# Editing a minibinder against an Aeromonas monooxygenase

The target was the antibiotic biosynthesis monooxygenase from Aeromonas.

Target sequence: MSTVIVIARLVAQPGQGESLHRALQPLMEATRAEPGCLAYDLHQERDNPDAWMLFERWESDAALAAHNQAPHLAHFATTFGATLVERDVRYYHPLSR

Starting binder sequence: MSKDEEYFQKIYDILDNYLDDPDADFDETWDKLLDVVKEMRGVEKMGLIVAIVLYAAGIAESPDFQENRKEKSKEAREFLEEYKKLI

This is the structural model for those sequences.
Amino acid sequence: MSTVIVIARLVAQPGQGESLHRALQPLMEATRAEPGCLAYDLHQERDNPDAWMLFERWESDAALAAHNQAPHLAHFATTFGATLVERDVRYYHPLSR
Amino acid sequence: MSKDEEYFQKIYDILDNYLDDPDADFDETWDKLLDVVKEMRGVEKMGLIVAIVLYAAGIAESPDFQENRKEKSKEAREFLEEYKKLI
Repeated sequence: MSTVIVIARLVAQPGQGESLHRALQPLMEATRAEPGCLAYDLHQERDNPDAWMLFERWESDAALAAHNQAPHLAHFATTFGATLVERDVRYYHPLSR
Repeated sequence: MSKDEEYFQKIYDILDNYLDDPDADFDETWDKLLDVVKEMRGVEKMGLIVAIVLYAAGIAESPDFQENRKEKSKEAREFLEEYKKLI
């Protein structure tokens, strides 16, 4: 099995960054409890208070696939998807430390 | 009563109080909801309970909630009741 790195950049509509931050808190708690979640870390962009980045590390492709089907992620997307002006999710495999 | 049902009931009661009280502050309600979620580590259906909270709270936080409070509160409660059956 090889670990998977995910970087997700989420940009809220202007002035909605704090609302997005608040919604991400329970999502992060549920996600960190998932089997195979090795890291799920939120960052705010330094020059854009409405822009957020999640750094994720998953034990395997299977763990990530299960996460992508999780109810907390599905309902987060349903509830807040229309409020995002940008959603950019990219996947990486680690090369070295 | 299972731990899943106990935590869902705590969440339900917090949100229901917010929906019933037009003077209630959503920020304070959200802080209470998050405190419960942080206690739920190891709860079998934590992901489903969090999904329910996110959806219902999204309805309650919507920009037009106060103008449509009666209808939005009913919508949020119907969602909570529908998904309670999965807990």

All structures and binding changes here were predicted by a computational model, and none was measured.

## 1. Arg41 to Met

Changing the binder's Arg41 to Met ranked far lower than the parent sequence, here the starting design. This loop arginine had only grazed target Glu29, and without it the model could not place the binder reliably. A positive charge near that glutamate may have mattered despite the light contact.

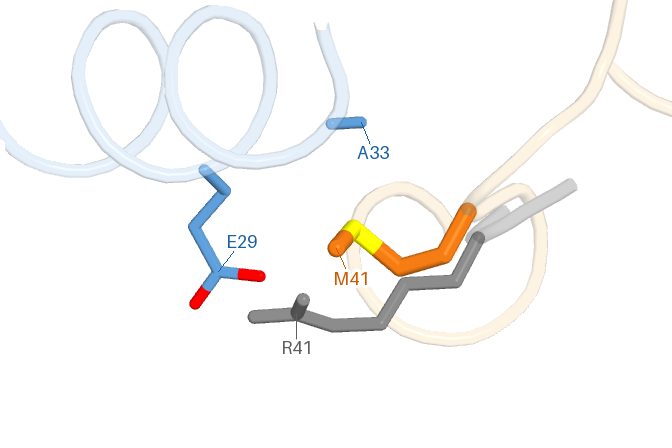
Arg41 to Met near target Glu29 and Ala33, with the old side chain gray, the new one orange and target residues blue. Only one of the repeated predictions is pictured each time, with dashes for its possible hydrogen bonds; the text counts only contacts that most of the models share.

## 2. Leu34 to Glu, Lys38 to Arg

Together, Leu34 to Glu and Lys38 to Arg ranked far lower. In binder helix 2, Leu34 had rested against target Gln25 and Pro26, and Lys38 against target Glu29. No dependable complex emerged. Burying a charge where leucine had been was a plausible cost, though neither edit was tested alone.

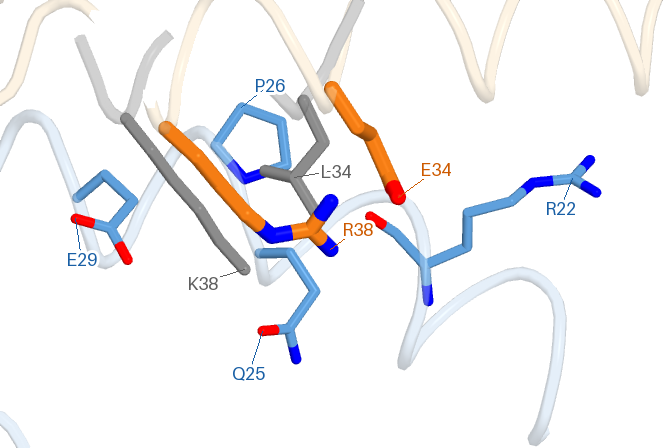
Leu34 to Glu and Lys38 to Arg, with target Arg22, Gln25, Pro26 and Glu29.

## 3. Lys38 to Asp, Glu61 to Met

The variant with Lys38 to Asp and Glu61 to Met ranked lower, and its placement was uncertain. Aspartate may have repelled target Glu29, while methionine was a poor substitute for the glutamate that had hydrogen-bonded to target Ser19.

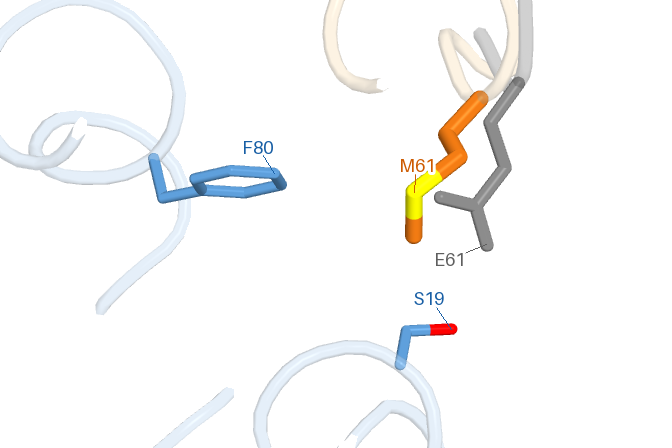
Glu61 to Met, with target Ser19 and Phe80.

## 4. Met46 to Thr, Tyr55 to Gln

Pairing Met46 to Thr with Tyr55 to Gln lowered the ranking. In binder helix 3, Met46 had lain against target Glu29 and Ala30, and Tyr55 had brushed target Thr79. Threonine was perhaps too short, but there was no trustworthy pose to check.

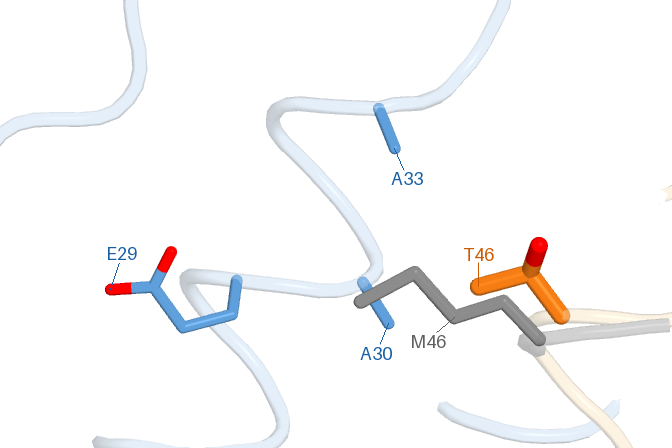
Met46 to Thr beside target Glu29, Ala30 and Ala33.

## 5. Phe26 to Tyr, Val37 to Asn

With Phe26 to Tyr and Val37 to Asn, the design ranked far lower. The binder's Phe26 had leaned on target Arg22, and Val37 on target Pro26 and Glu29. Both edits added polarity at nonpolar side chains, possibly explaining why no convincing complex formed.

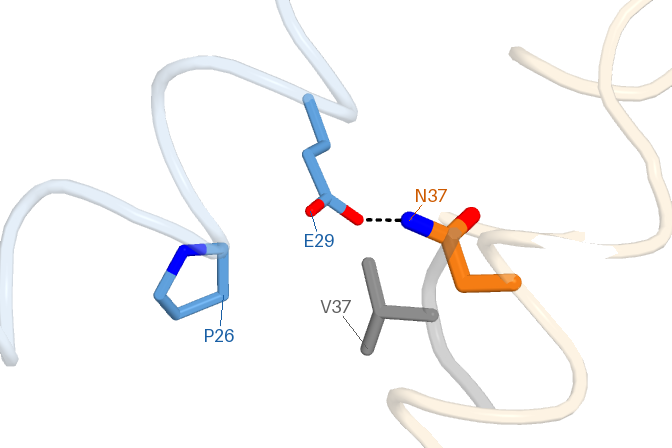
Val37 to Asn beside target Pro26 and Glu29.

## 6. Ala51 to Gly, Ala57 to Ile

Ala51 to Gly with Ala57 to Ile ranked higher and became the parent sequence. Ala51 had pressed against target Pro71 and His75, whereas glycine only skimmed those residues and target His72. Ile57 just reached target Phe80, where alanine had made no lasting contact. Relieved crowding or added hydrophobic reach could have been responsible.

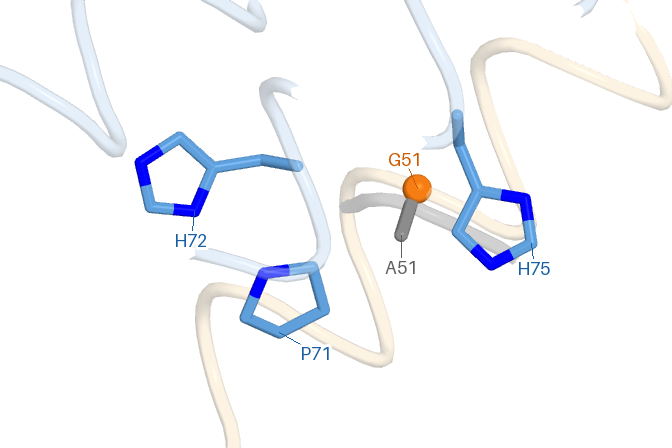
Ala51 to Gly, with target Pro71, His72 and His75.

## 7. Gly58 to Ala

On its own, Gly58 to Ala ranked higher and was kept. Glycine had scarcely met target Thr79 and Phe80, but the new methyl group settled against Phe80, and binder Leu54 gained contact with target His75. Alanine probably filled a small gap and may also have steadied helix 3.

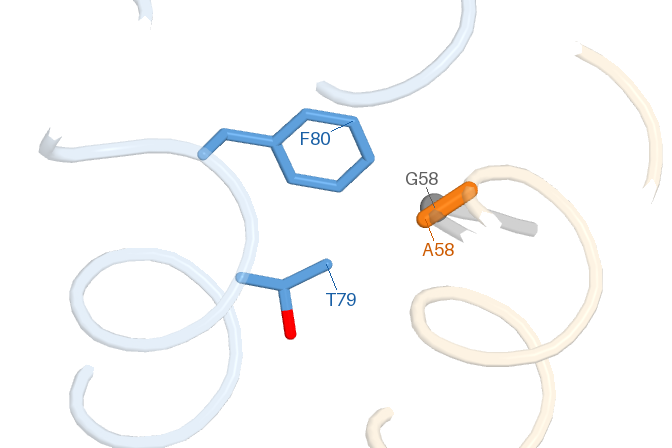
Gly58 to Ala near target Thr79 and Phe80.

## 8. Phe26 to Met

The edit Phe26 to Met ranked lower. Methionine kept only a faint contact with target Arg22, and binder Trp30 and Leu54 both lost their packing against target Pro26. The rigid ring apparently helped seat the surrounding interface in a way the flexible chain did not.

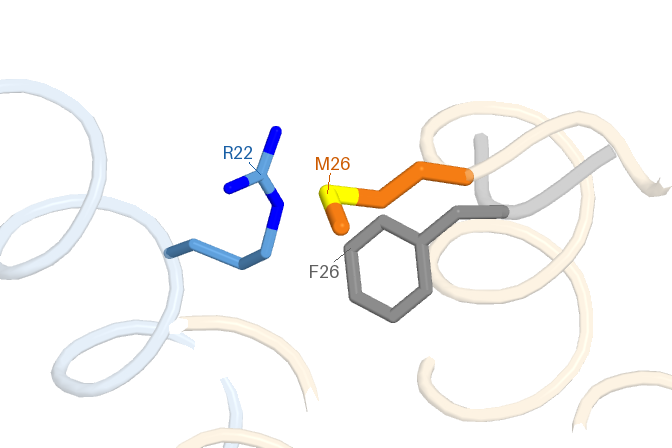
Phe26 to Met beside target Arg22.

## 9. Leu34 to Lys, Gly51 to Ala

Combining Leu34 to Lys with Gly51 to Ala ranked far lower. Lysine lost target Pro26 and hardly reached Gln25, while the restored alanine pressed on target His75 again. Binder Phe26 also lost its packing against target Arg22. As in variant 2, charge at position 34 was suspect, although the reversal at 51 may have contributed.

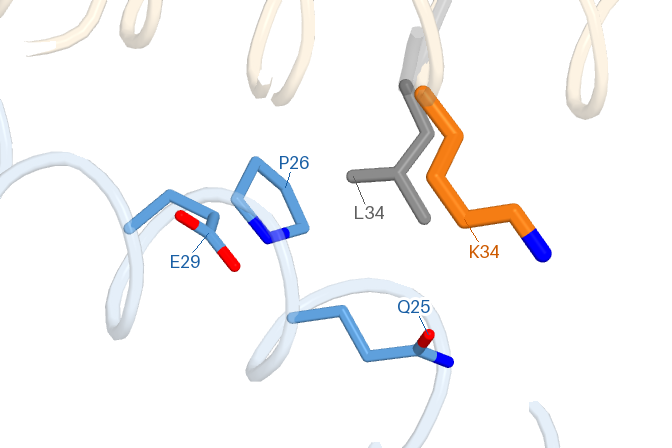
Leu34 to Lys, with target Gln25, Pro26 and Glu29.

## 10. Phe26 to Leu, Tyr83 to Lys

A lower ranking followed Phe26 to Leu with Tyr83 to Lys. Leucine merely brushed target Arg22, and lysine gave up the contact that Tyr83, in binder helix 5, had made with target His75. Losing either aromatic face could have explained the drop.

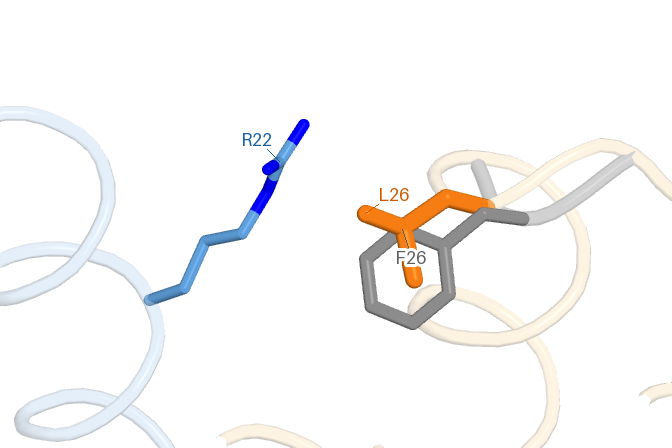
Phe26 to Leu beside target Arg22.

## 11. Gly47 to Pro

Changing Gly47 to Pro ranked lower. Glycine had lightly touched target Pro71, His72 and His75, whereas proline fitted closely against the first two. Closer contact did not account for the loss; proline may have crowded the site or strained helix 3.

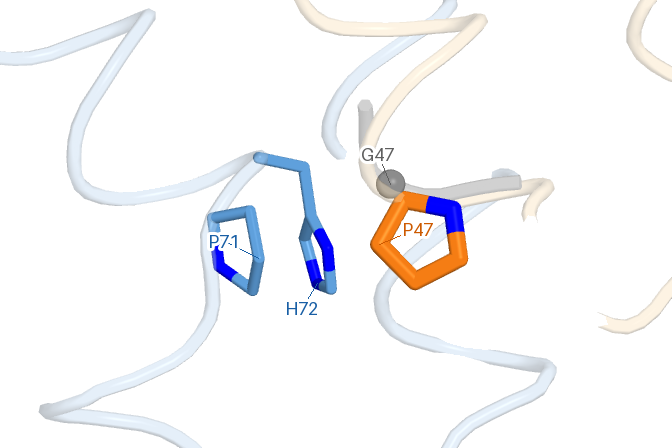
Gly47 to Pro near target Pro71 and His72.

## 12. Lys38 to Ala, Glu61 to Asp

The variant carrying Lys38 to Ala and Glu61 to Asp ranked far lower. Alanine nearly lost touch with target Glu29. Aspartate kept the hydrogen bond to target Ser19 and the salt bridge that Glu61 by then made with target Arg22, but no longer packed against that arginine. Shortening either side chain may have been costly.

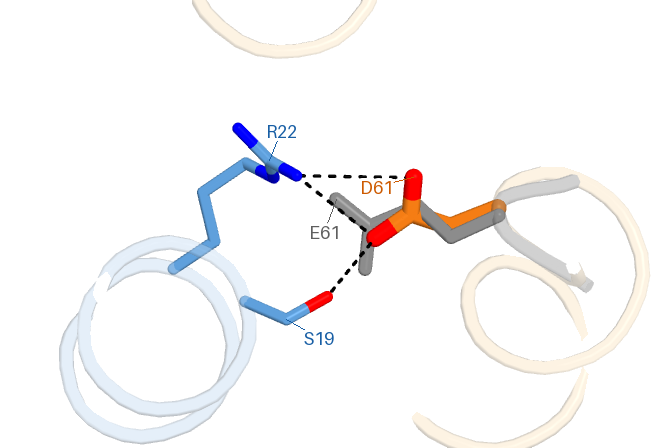
Glu61 to Asp, with target Ser19 and Arg22.

## 13. Trp30 to Tyr, Leu34 to Met

Together, Trp30 to Tyr and Leu34 to Met ranked far higher, and both were carried forward. Tryptophan had spread across target Arg22, Gln25 and Pro26; tyrosine lay against Arg22 and hydrogen-bonded to its backbone. Methionine preserved leucine's contacts with target Gln25 and Pro26.

Elsewhere, binder Val37 and Leu54 lost packing against target Pro26, as did Val50 against target His72. A well-placed hydrogen bond may have outweighed those losses, but methionine's share could not be separated.

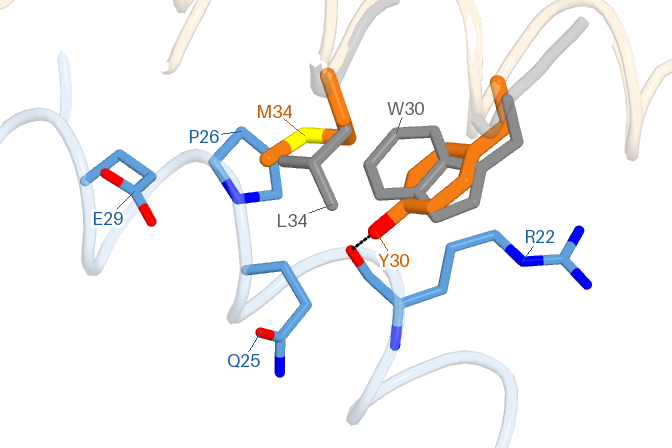
Trp30 to Tyr and Leu34 to Met, with target Arg22, Gln25, Pro26 and Glu29.

## 14. Tyr55 to Leu, Glu61 to Asp

Tyr55 to Leu with Glu61 to Asp ranked lower than the new parent sequence. Leucine grazed target Thr79, where tyrosine now had no consistent contact, and aspartate retained glutamate's interactions with target Ser19 and Arg22. The contacts left this result unexplained.

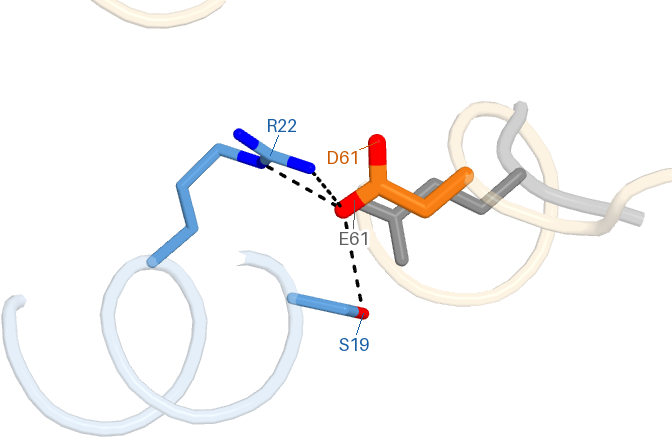
Glu61 to Asp beside target Ser19 and Arg22.

## 15. Ile11 to Val

The edit Ile11 to Val ranked about level with the parent sequence and was not kept. Neither side chain at this helix 1 position steadily touched the target, consistent with a neutral change.

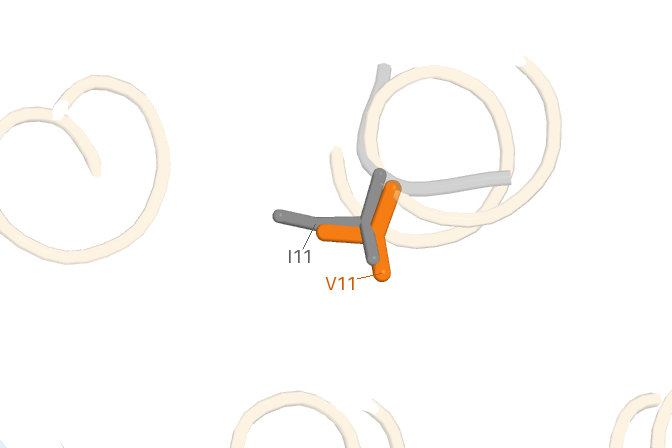
Ile11 to Val, with no target residue close enough to draw.

## 16. Tyr30 to Asn

Changing Tyr30 to Asn lowered the ranking. Asparagine still lay against target Arg22 but lost the backbone hydrogen bond, while binder Leu54 regained target Pro26. This single edit suggested that tyrosine's reach mattered, beyond simply being polar.

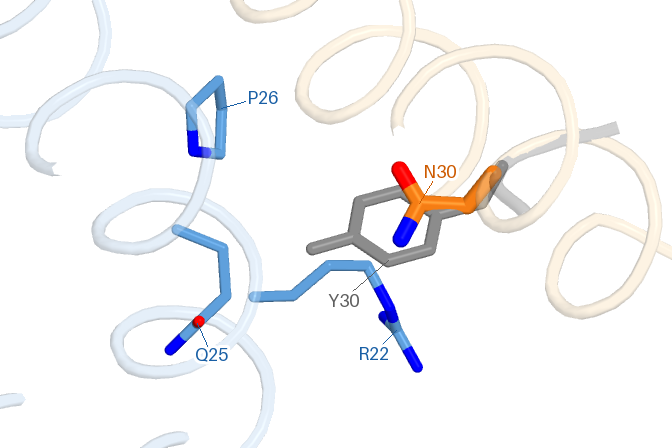
Tyr30 to Asn near target Arg22, Gln25 and Pro26.

## 17. Phe8 to Tyr, Leu48 to His, Glu61 to Asp

With Phe8 to Tyr, Leu48 to His and Glu61 to Asp, the variant ranked higher, and all three edits were kept. Histidine maintained leucine's contact with target Pro71 and added a hydrogen bond to target His75. Position 8 remained outside the interface. Asp61 kept only the hydrogen bond to target Ser19, losing its packing there and the salt bridge to target Arg22. Binder Ile57 gained target Ala23, while Val50 lost target Ala30.

His48 seemed the likeliest contributor, since both earlier variants containing Asp61 had ranked lower, but none of these edits was isolated.

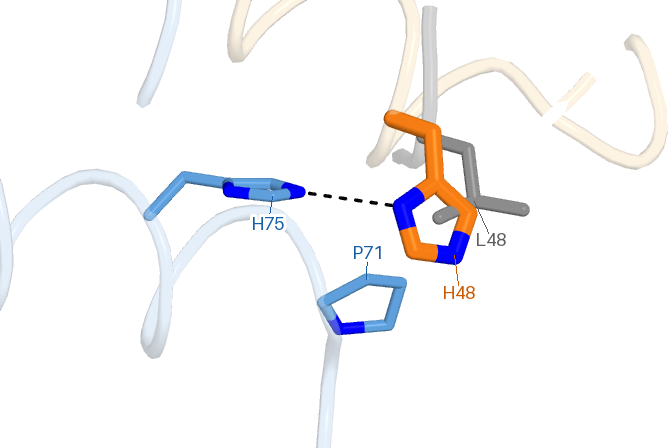
Leu48 to His beside target Pro71 and His75.

## The final design and what the target wanted

Variant 17 was the best overall, ranking far higher than the start with a confidently predicted interface. It carried Tyr8, Tyr30, Met34, His48, Gly51, Ile57, Ala58 and Asp61 as its edited residues.

Final binder sequence: MSKDEEYYQKIYDILDNYLDDPDADFDETYDKLMDVVKEMRGVEKMGHIVGIVLYAIAIADSPDFQENRKEKSKEAREFLEEYKKLI

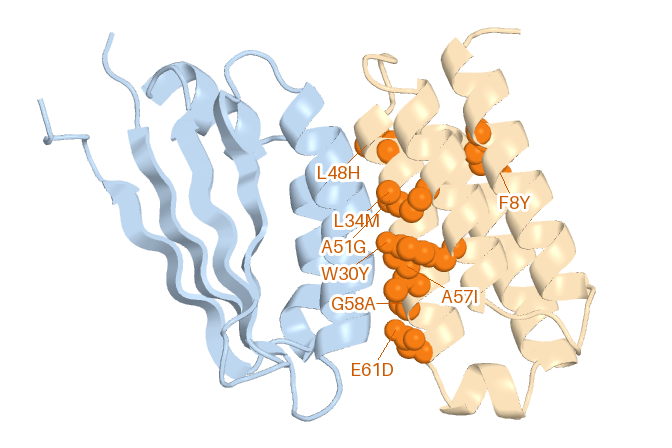
The final complex, with the target pale blue, the binder pale orange and side chains that differ from the start as orange spheres.

Along binder helix 2, the predictions favored a tyrosine at 30 reaching the backbone of target Arg22, and a hydrophobic side chain at 34 against target Gln25 and Pro26. The unedited Asp27 formed a salt bridge to target Arg22. Binder Val37, Lys38 and Met46 surrounded target Glu29, with Arg41 supplying the opposite charge.

Along helix 3, the favored design offered nonpolar side chains: Val50 and Val53 met target Pro26, while Leu54 and Ile57 covered the patch around target Ala23 and Phe80. Alanine was preferred to glycine at 58. Near target His75, it combined glycines at 47 and 51 with hydrogen-bonding rings, His48 and Tyr83. An acidic residue at 61 reached target Ser19, with no evidence that Asp surpassed Glu.

The predictions argued most directly against Met at 26 or 41, Asn at 30 and Pro at 47. Paired edits suggested, less firmly, avoiding charge at 34, polar replacements at 37 and 46, and short side chains at 38.